# Substitutions in a nanobody against the repressor PerR

Target, the peroxide-responsive repressor PerR from Chloroflexota (possibly a single domain of it): MPSFLEQASDAIRQSGGRMTGQRQIIVNLLESATGQLDVDDLHRLARKQDQHISLATVYRTLNVLEDAGLIQPRYQSPEHEHKYYERVGSGQVYHFTCRVCRKIIPFHSELIQELKHHLSKQLDLEVLNACVCLDGLCPECQKQQAQTDR

Starting nanobody (VHH): QVQLVESGGGLVQAGGSLRLSCAASGRTFSVDLYGWFRQAPGKERESVAAIMWKRGNTHYADSVKGRFTISRDNSKNTVYLQMNSLKPEDTAVYYCAAQEYTDDDRLNRYQYWGQGTQVTVSS

The site centred on helical residues of the target, including L55, A56, Y59, R60, N63, E66 and D67, with D40 and the stretch from R18 to R23 also in reach. Residues are numbered sequentially along each chain, not by an antibody scheme. All structures and outcomes here were computed, and none was measured. Each trial was made from the running best and compared with it.

## Trial 1: N108L

The N108L variant, altered in CDR3, was a poorer predicted binder and was set aside. The asparagine had hydrogen-bonded to target S54, T57 and R60. Leucine is similar in size but has no polar side-chain atoms, which probably left those partners unsatisfied. The variant could not be placed reliably on the target.

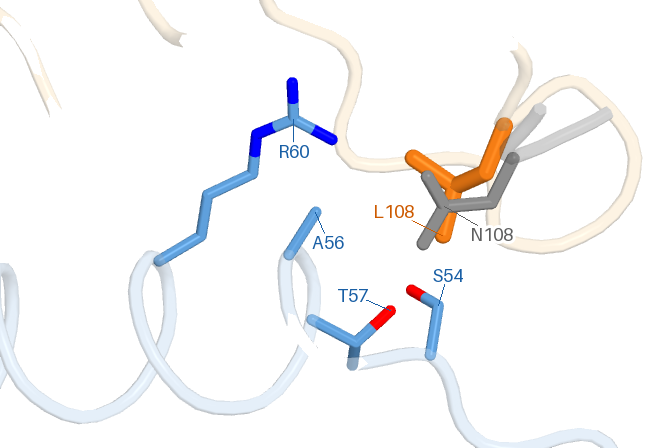
N108L near target S54, T57 and R60, with the old side chain gray, the new one orange and target residues blue. Only one of the repeated predictions is pictured each time, with dashes for its possible hydrogen bonds; the text goes by what most predictions agree on, which may be fewer bonds.

## Trial 2: R55W

R55W, in CDR2, was expected to help, and it became the running best. Arginine had rested against target N63 and E66 and formed salt bridges with E66 and D67. Tryptophan kept the packing on N63 and hydrogen-bonded to D67, as its ring NH allows. A salt bridge from framework K65 to target D40 also disappeared. With these ionic pairs lost, the contacts do not readily explain the gain.

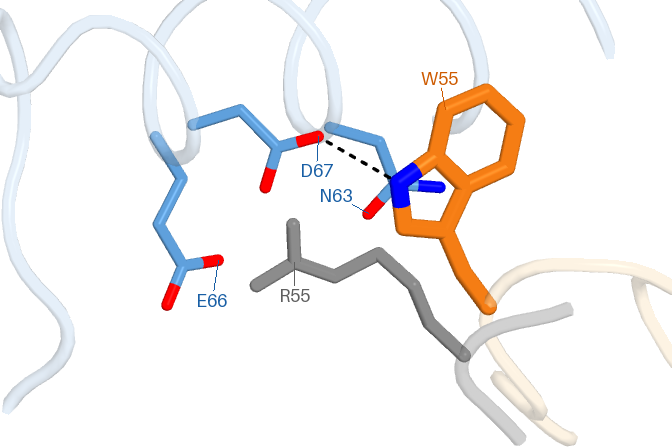
R55W beside target N63, E66 and D67.

## Trial 3: W55T

W55T was predicted to be very harmful, and tryptophan stayed. The contacts with target N63 and D67 gave way to a model with no dependable binding position. Threonine is much shorter than either tryptophan or arginine, so this position probably needed a long reach.

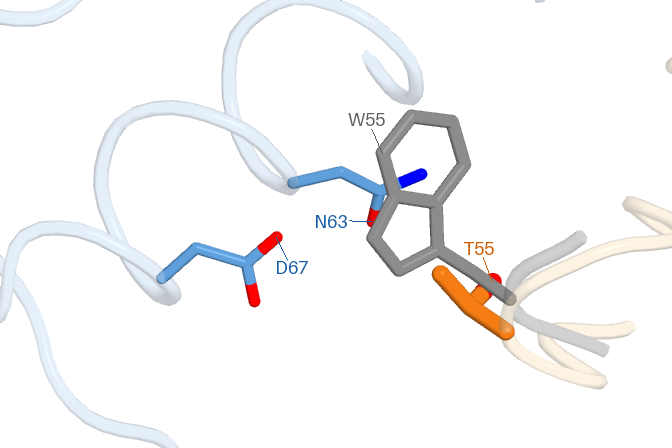
W55T with target N63 and D67.

## Trial 4: L33F

With L33F in CDR1, the nanobody was expected to be a much stronger binder, and this design became the running best. Leucine had only grazed target A56 and R60, whereas phenylalanine lay against L55, A56 and Y59. Its broad, flat ring plausibly covered a nonpolar patch that leucine had left open.

Other contacts shifted too. Binder D105 gained a hydrogen bond to the backbone of target G21, and binder W55 switched from hydrogen bonding to packing on D67. Binder Q99 lost its hydrogen bond to target R60, and D103 lost one to the backbone of R18.

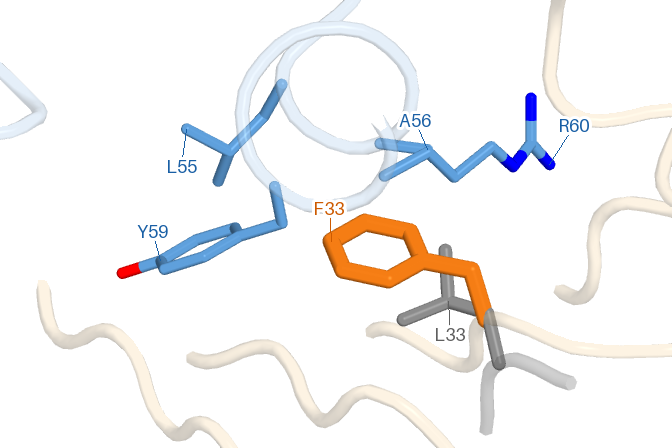
L33F among target L55, A56, Y59 and R60.

## Trial 5: R106Y

R106Y, in CDR3, was predicted to be harmless but brought no gain, so it was not kept. Neither arginine nor tyrosine made a lasting contact with the target, which may be why exchanging a charge for an aromatic ring mattered so little.

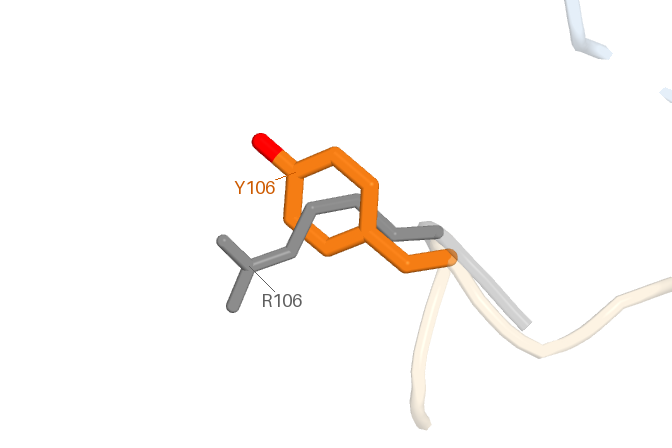
R106Y, with no target residue close enough to be drawn.

## Trial 6: D103K

The CDR3 substitution D103K was expected to hurt badly and was rejected. Aspartate had packed against target R18, and in the starting design it had formed a salt bridge with R23. Lysine reversed the charge near these arginines, so repulsion is a likely cause. The model found no convincing placement for the variant.

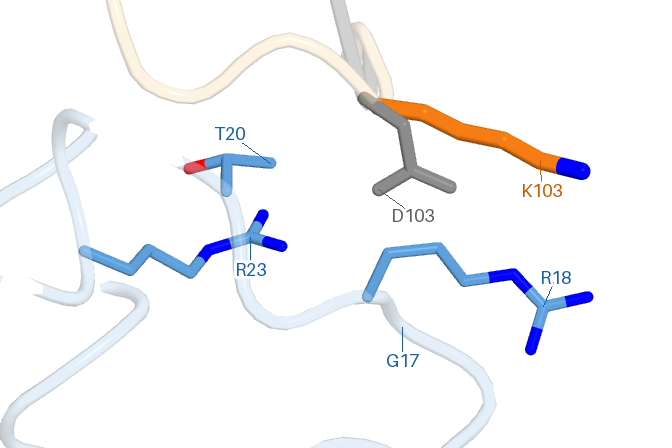
D103K laid onto the earlier design's pose, near target R18, T20 and R23.

## Trial 7: F33W

F33W gave a far poorer predicted binder, and phenylalanine was retained. Tryptophan still touched target A56 and Y59 but lost L55. Binder M52 shifted from target Y59 to R60, while binder D105 lost its hydrogen bond to T20 and gained one to the backbone of S54. The larger ring system may have fitted the patch badly and displaced its neighbours.

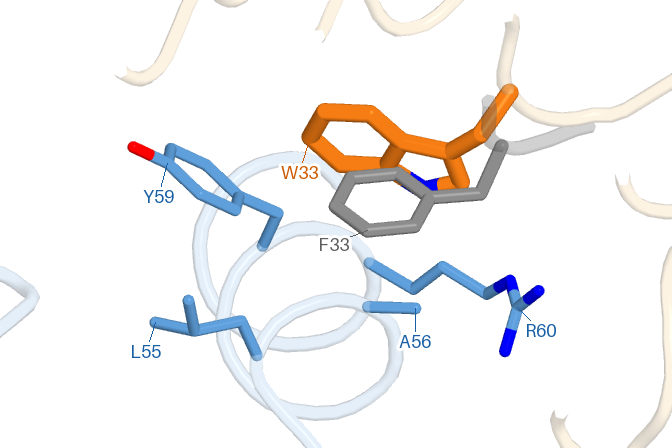
F33W alongside target L55, A56, Y59 and R60.

## Trial 8: D105Q

The D105Q variant, another CDR3 change, was expected to be a much weaker binder and was discarded. Aspartate had packed against target T20 and Q22 and hydrogen-bonded to T20 and the backbone of G21 and Q22. A short carboxylate suits a cluster of hydroxyl and backbone NH groups. Glutamine, longer and neutral, probably could not reproduce that fit, and its binding geometry remained uncertain.

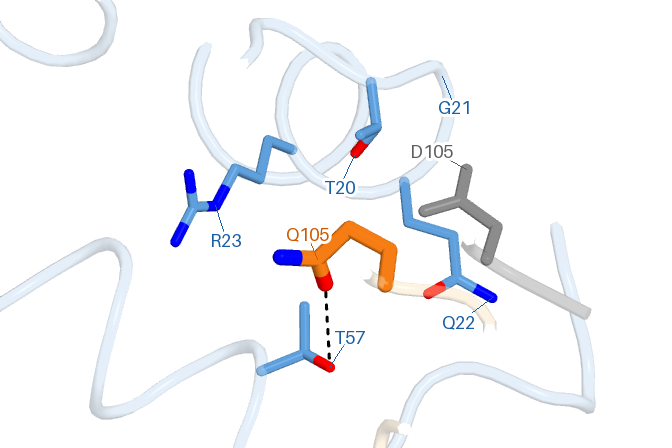
D105Q near target T20, G21, Q22 and R23.

## Trial 9: N108K

N108K was predicted to be strongly harmful and was not adopted. In the running best, asparagine hydrogen-bonded to target T57 and R60, but the lysine variant had no reliable placement. A long, positive side chain would be an awkward neighbour for R60. Together with N108L, this suggested a preference for a compact polar residue.

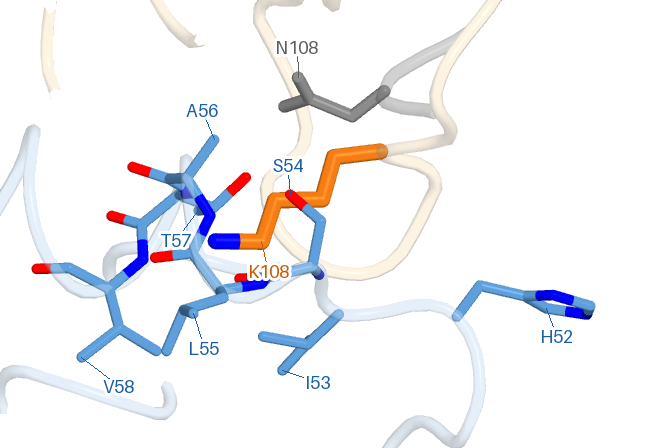
N108K laid onto the earlier design's pose, near the target stretch from H52 to V58.

## Trial 10: M52F

In CDR2, M52F was expected to hurt, so methionine stayed. Methionine had lain against target Y59, and phenylalanine touched both Y59 and R60. Binder W55 meanwhile traded packing on target D67 for a hydrogen bond. The added contact did not account for the outcome, though a rigid ring may have adapted less well than a flexible chain.

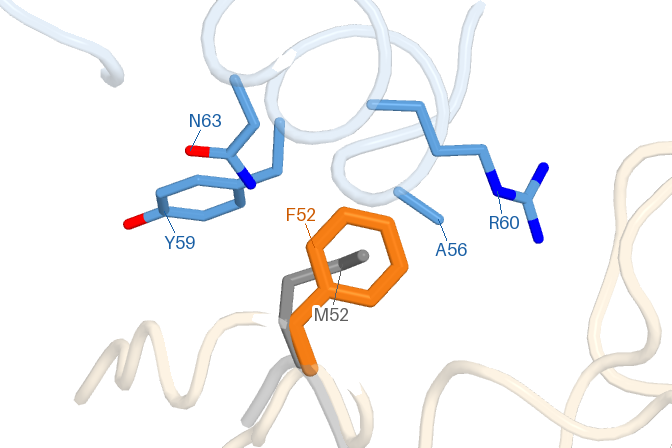
M52F beside target A56, Y59, R60 and N63.

## Trial 11: F33I

F33I made a much poorer predicted binder and was dropped. Isoleucine reached only target A56, giving up the contacts of phenylalanine with L55 and Y59. Binder Q99 regained its hydrogen bond to target R60, but D105 lost those to T20 and the G21 backbone. Like the original leucine, this branched side chain seemed unable to span the patch.

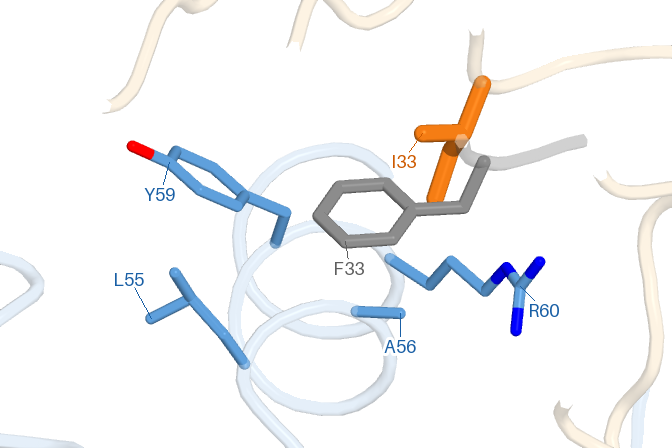
F33I with target L55, A56, Y59 and R60.

## Trial 12: T102I

T102I, in CDR3, was expected to hurt severely and was not carried forward. Threonine had merely brushed target R60, and isoleucine made no persistent contact. Elsewhere, binder Q99 gained a hydrogen bond to target R60 and binder W55 stopped packing on D67. These small changes did not explain so large an effect. The threonine hydroxyl may have helped to shape the loop.

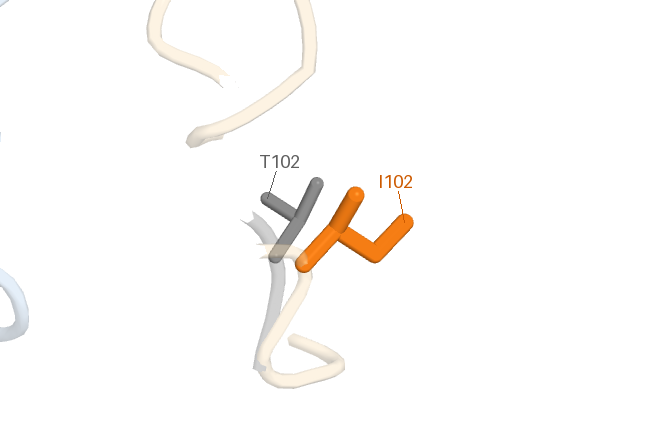
T102I, with no target residue within drawing range.

## Trial 13: Q99N

With Q99N in CDR3, the design was expected to be a far weaker binder, and glutamine was kept. Glutamine had made only glancing contact with target S54, A56 and R60, yet the asparagine variant could not be positioned with confidence. Shortening the side chain by one carbon may have drawn its polar end too far from the target.

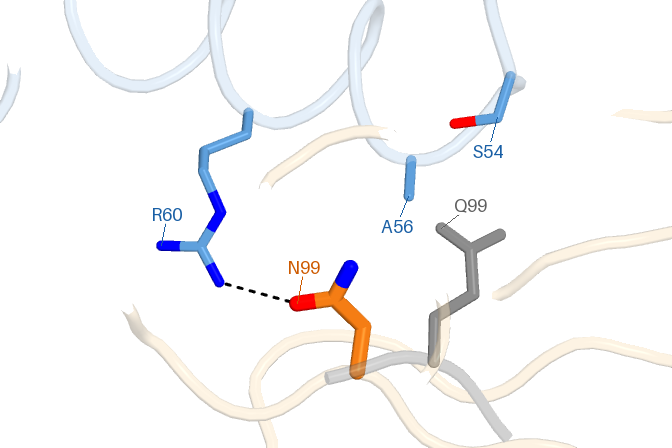
Q99N near target S54, A56 and R60.

## Trial 14: E100Q

The neighbouring substitution E100Q was predicted to be very harmful and was rejected. Binder E100 had hydrogen-bonded to target R60 through its backbone, which glutamine shares, so that contact does not explain why the variant lacked a trustworthy placement. The negative charge may have supported the loop or complemented this arginine-bearing face.

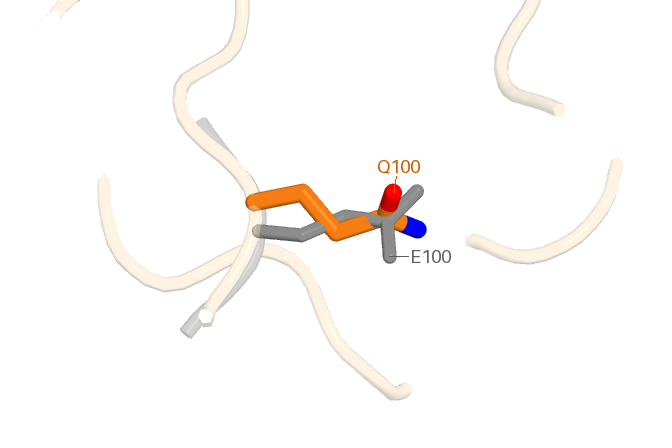
E100Q laid onto the earlier design's pose, with no target residue near enough to show.

## Trial 15: F29S/W55R/Q99E

Together, F29S/W55R/Q99E gave a better predicted binder, which became the running best. Position 29, in CDR1, made no stable target contact as either phenylalanine or serine. At binder position 55, tryptophan had packed on target N63 and D67. The restored arginine packed on and hydrogen-bonded to N63 and renewed the salt bridges with E66 and D67.

At binder position 99, glutamate turned a marginal contact into a hydrogen bond with target S54 and a salt bridge with R60. It kept the length of glutamine while adding a complementary charge. Binder M52 also gained contact with R60, whereas E100 lost its backbone bond to that residue, D103 its packing on R18, and D105 its bond to G21.

Better charge pairing was a plausible explanation, but no single substitution could be credited. In particular, arginine alone had fared worse than tryptophan in the starting background.

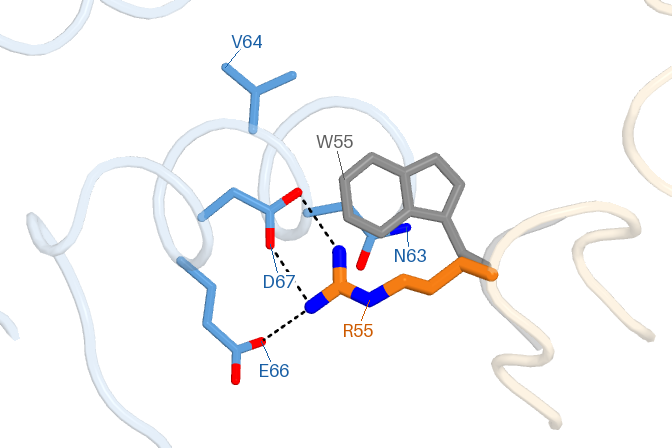
W55R beside target N63, V64, E66 and D67.

## Trial 16: H59N

H59N, in CDR2, left predicted binding about the same, and histidine was retained. Histidine had hydrogen-bonded to target D40 and packed against D40, L55 and Y59. Asparagine kept that bond and the packing on L55 and Y59, lost the packing on D40 and added a hydrogen bond to Y59. Either polar side chain appeared able to serve here.

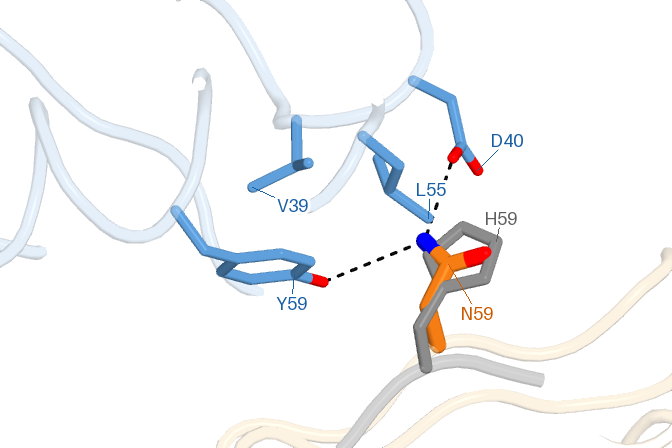
H59N among target V39, D40, L55 and Y59.

## Trial 17: F33M

The F33M variant was expected to be a weaker binder and was set aside. Methionine touched target L55, A56 and Y59, just as phenylalanine had. Binder D103 and D105 recovered contacts with target R18 and G21, respectively, while M52 lost R60. Reaching the same residues was apparently not enough, and the flat, rigid ring probably matched their surface better.

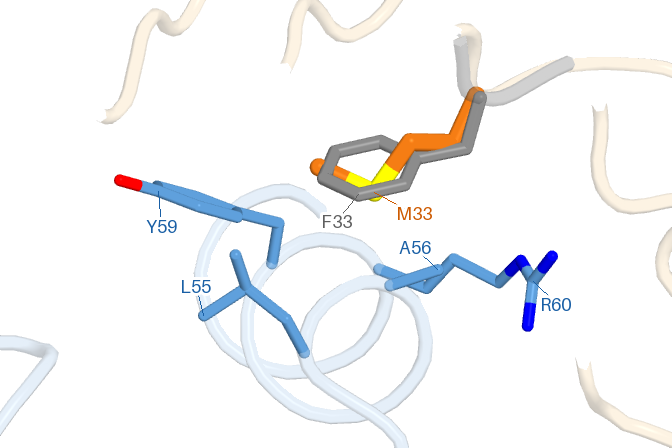
F33M against target L55, A56, Y59 and R60.

## The resulting design

The overall best design came from trial 15: QVQLVESGGGLVQAGGSLRLSCAASGRTSSVDFYGWFRQAPGKERESVAAIMWKRGNTHYADSVKGRFTISRDNSKNTVYLQMNSLKPEDTAVYYCAAEEYTDDDRLNRYQYWGQGTQVTVSS

It differed from the start by F29S/L33F/Q99E, position 55 having returned to arginine. It was a far better predicted binder than the starting nanobody, although its modelled interface was only moderately confident.

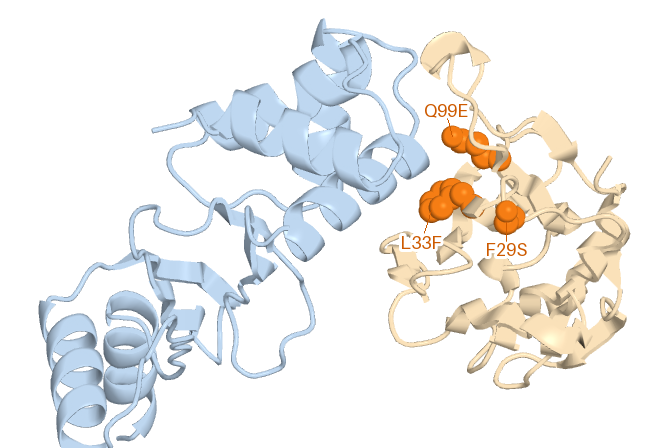
The whole final complex, with the target pale blue, the binder pale orange and side chains that differ from the start as orange spheres.

## What the target wants from a binder

The predictions favored phenylalanine at binder position 33, covering target L55, A56 and Y59. Smaller aliphatic residues, flexible methionine and bulkier tryptophan all fared worse. CDR2 surrounded target Y59 with M52, N57, T58 and H59. Methionine was preferred to phenylalanine at 52, while histidine or asparagine at 59 could hydrogen-bond to target D40. Binder position 55 favored a long side chain able to donate a hydrogen bond, tryptophan or arginine depending on the background, facing target N63 and D67.

Around target R60, the best design placed acidic D32 and E99 and aromatic Y101, although E99 was never tested alone. The predictions also favored aspartate at binder position 103, near target R18, and at 105, against T20 and Q22. They supported keeping E100, T102 and N108, even though these were not among the main contacts of the final model.

The changes to avoid, according to the predictions, were shortening binder residues 55 or 99, removing the negative charge at 100 or 105, introducing lysine at 103 or 108, and replacing the small polar residues at 102 or 108 with nonpolar ones.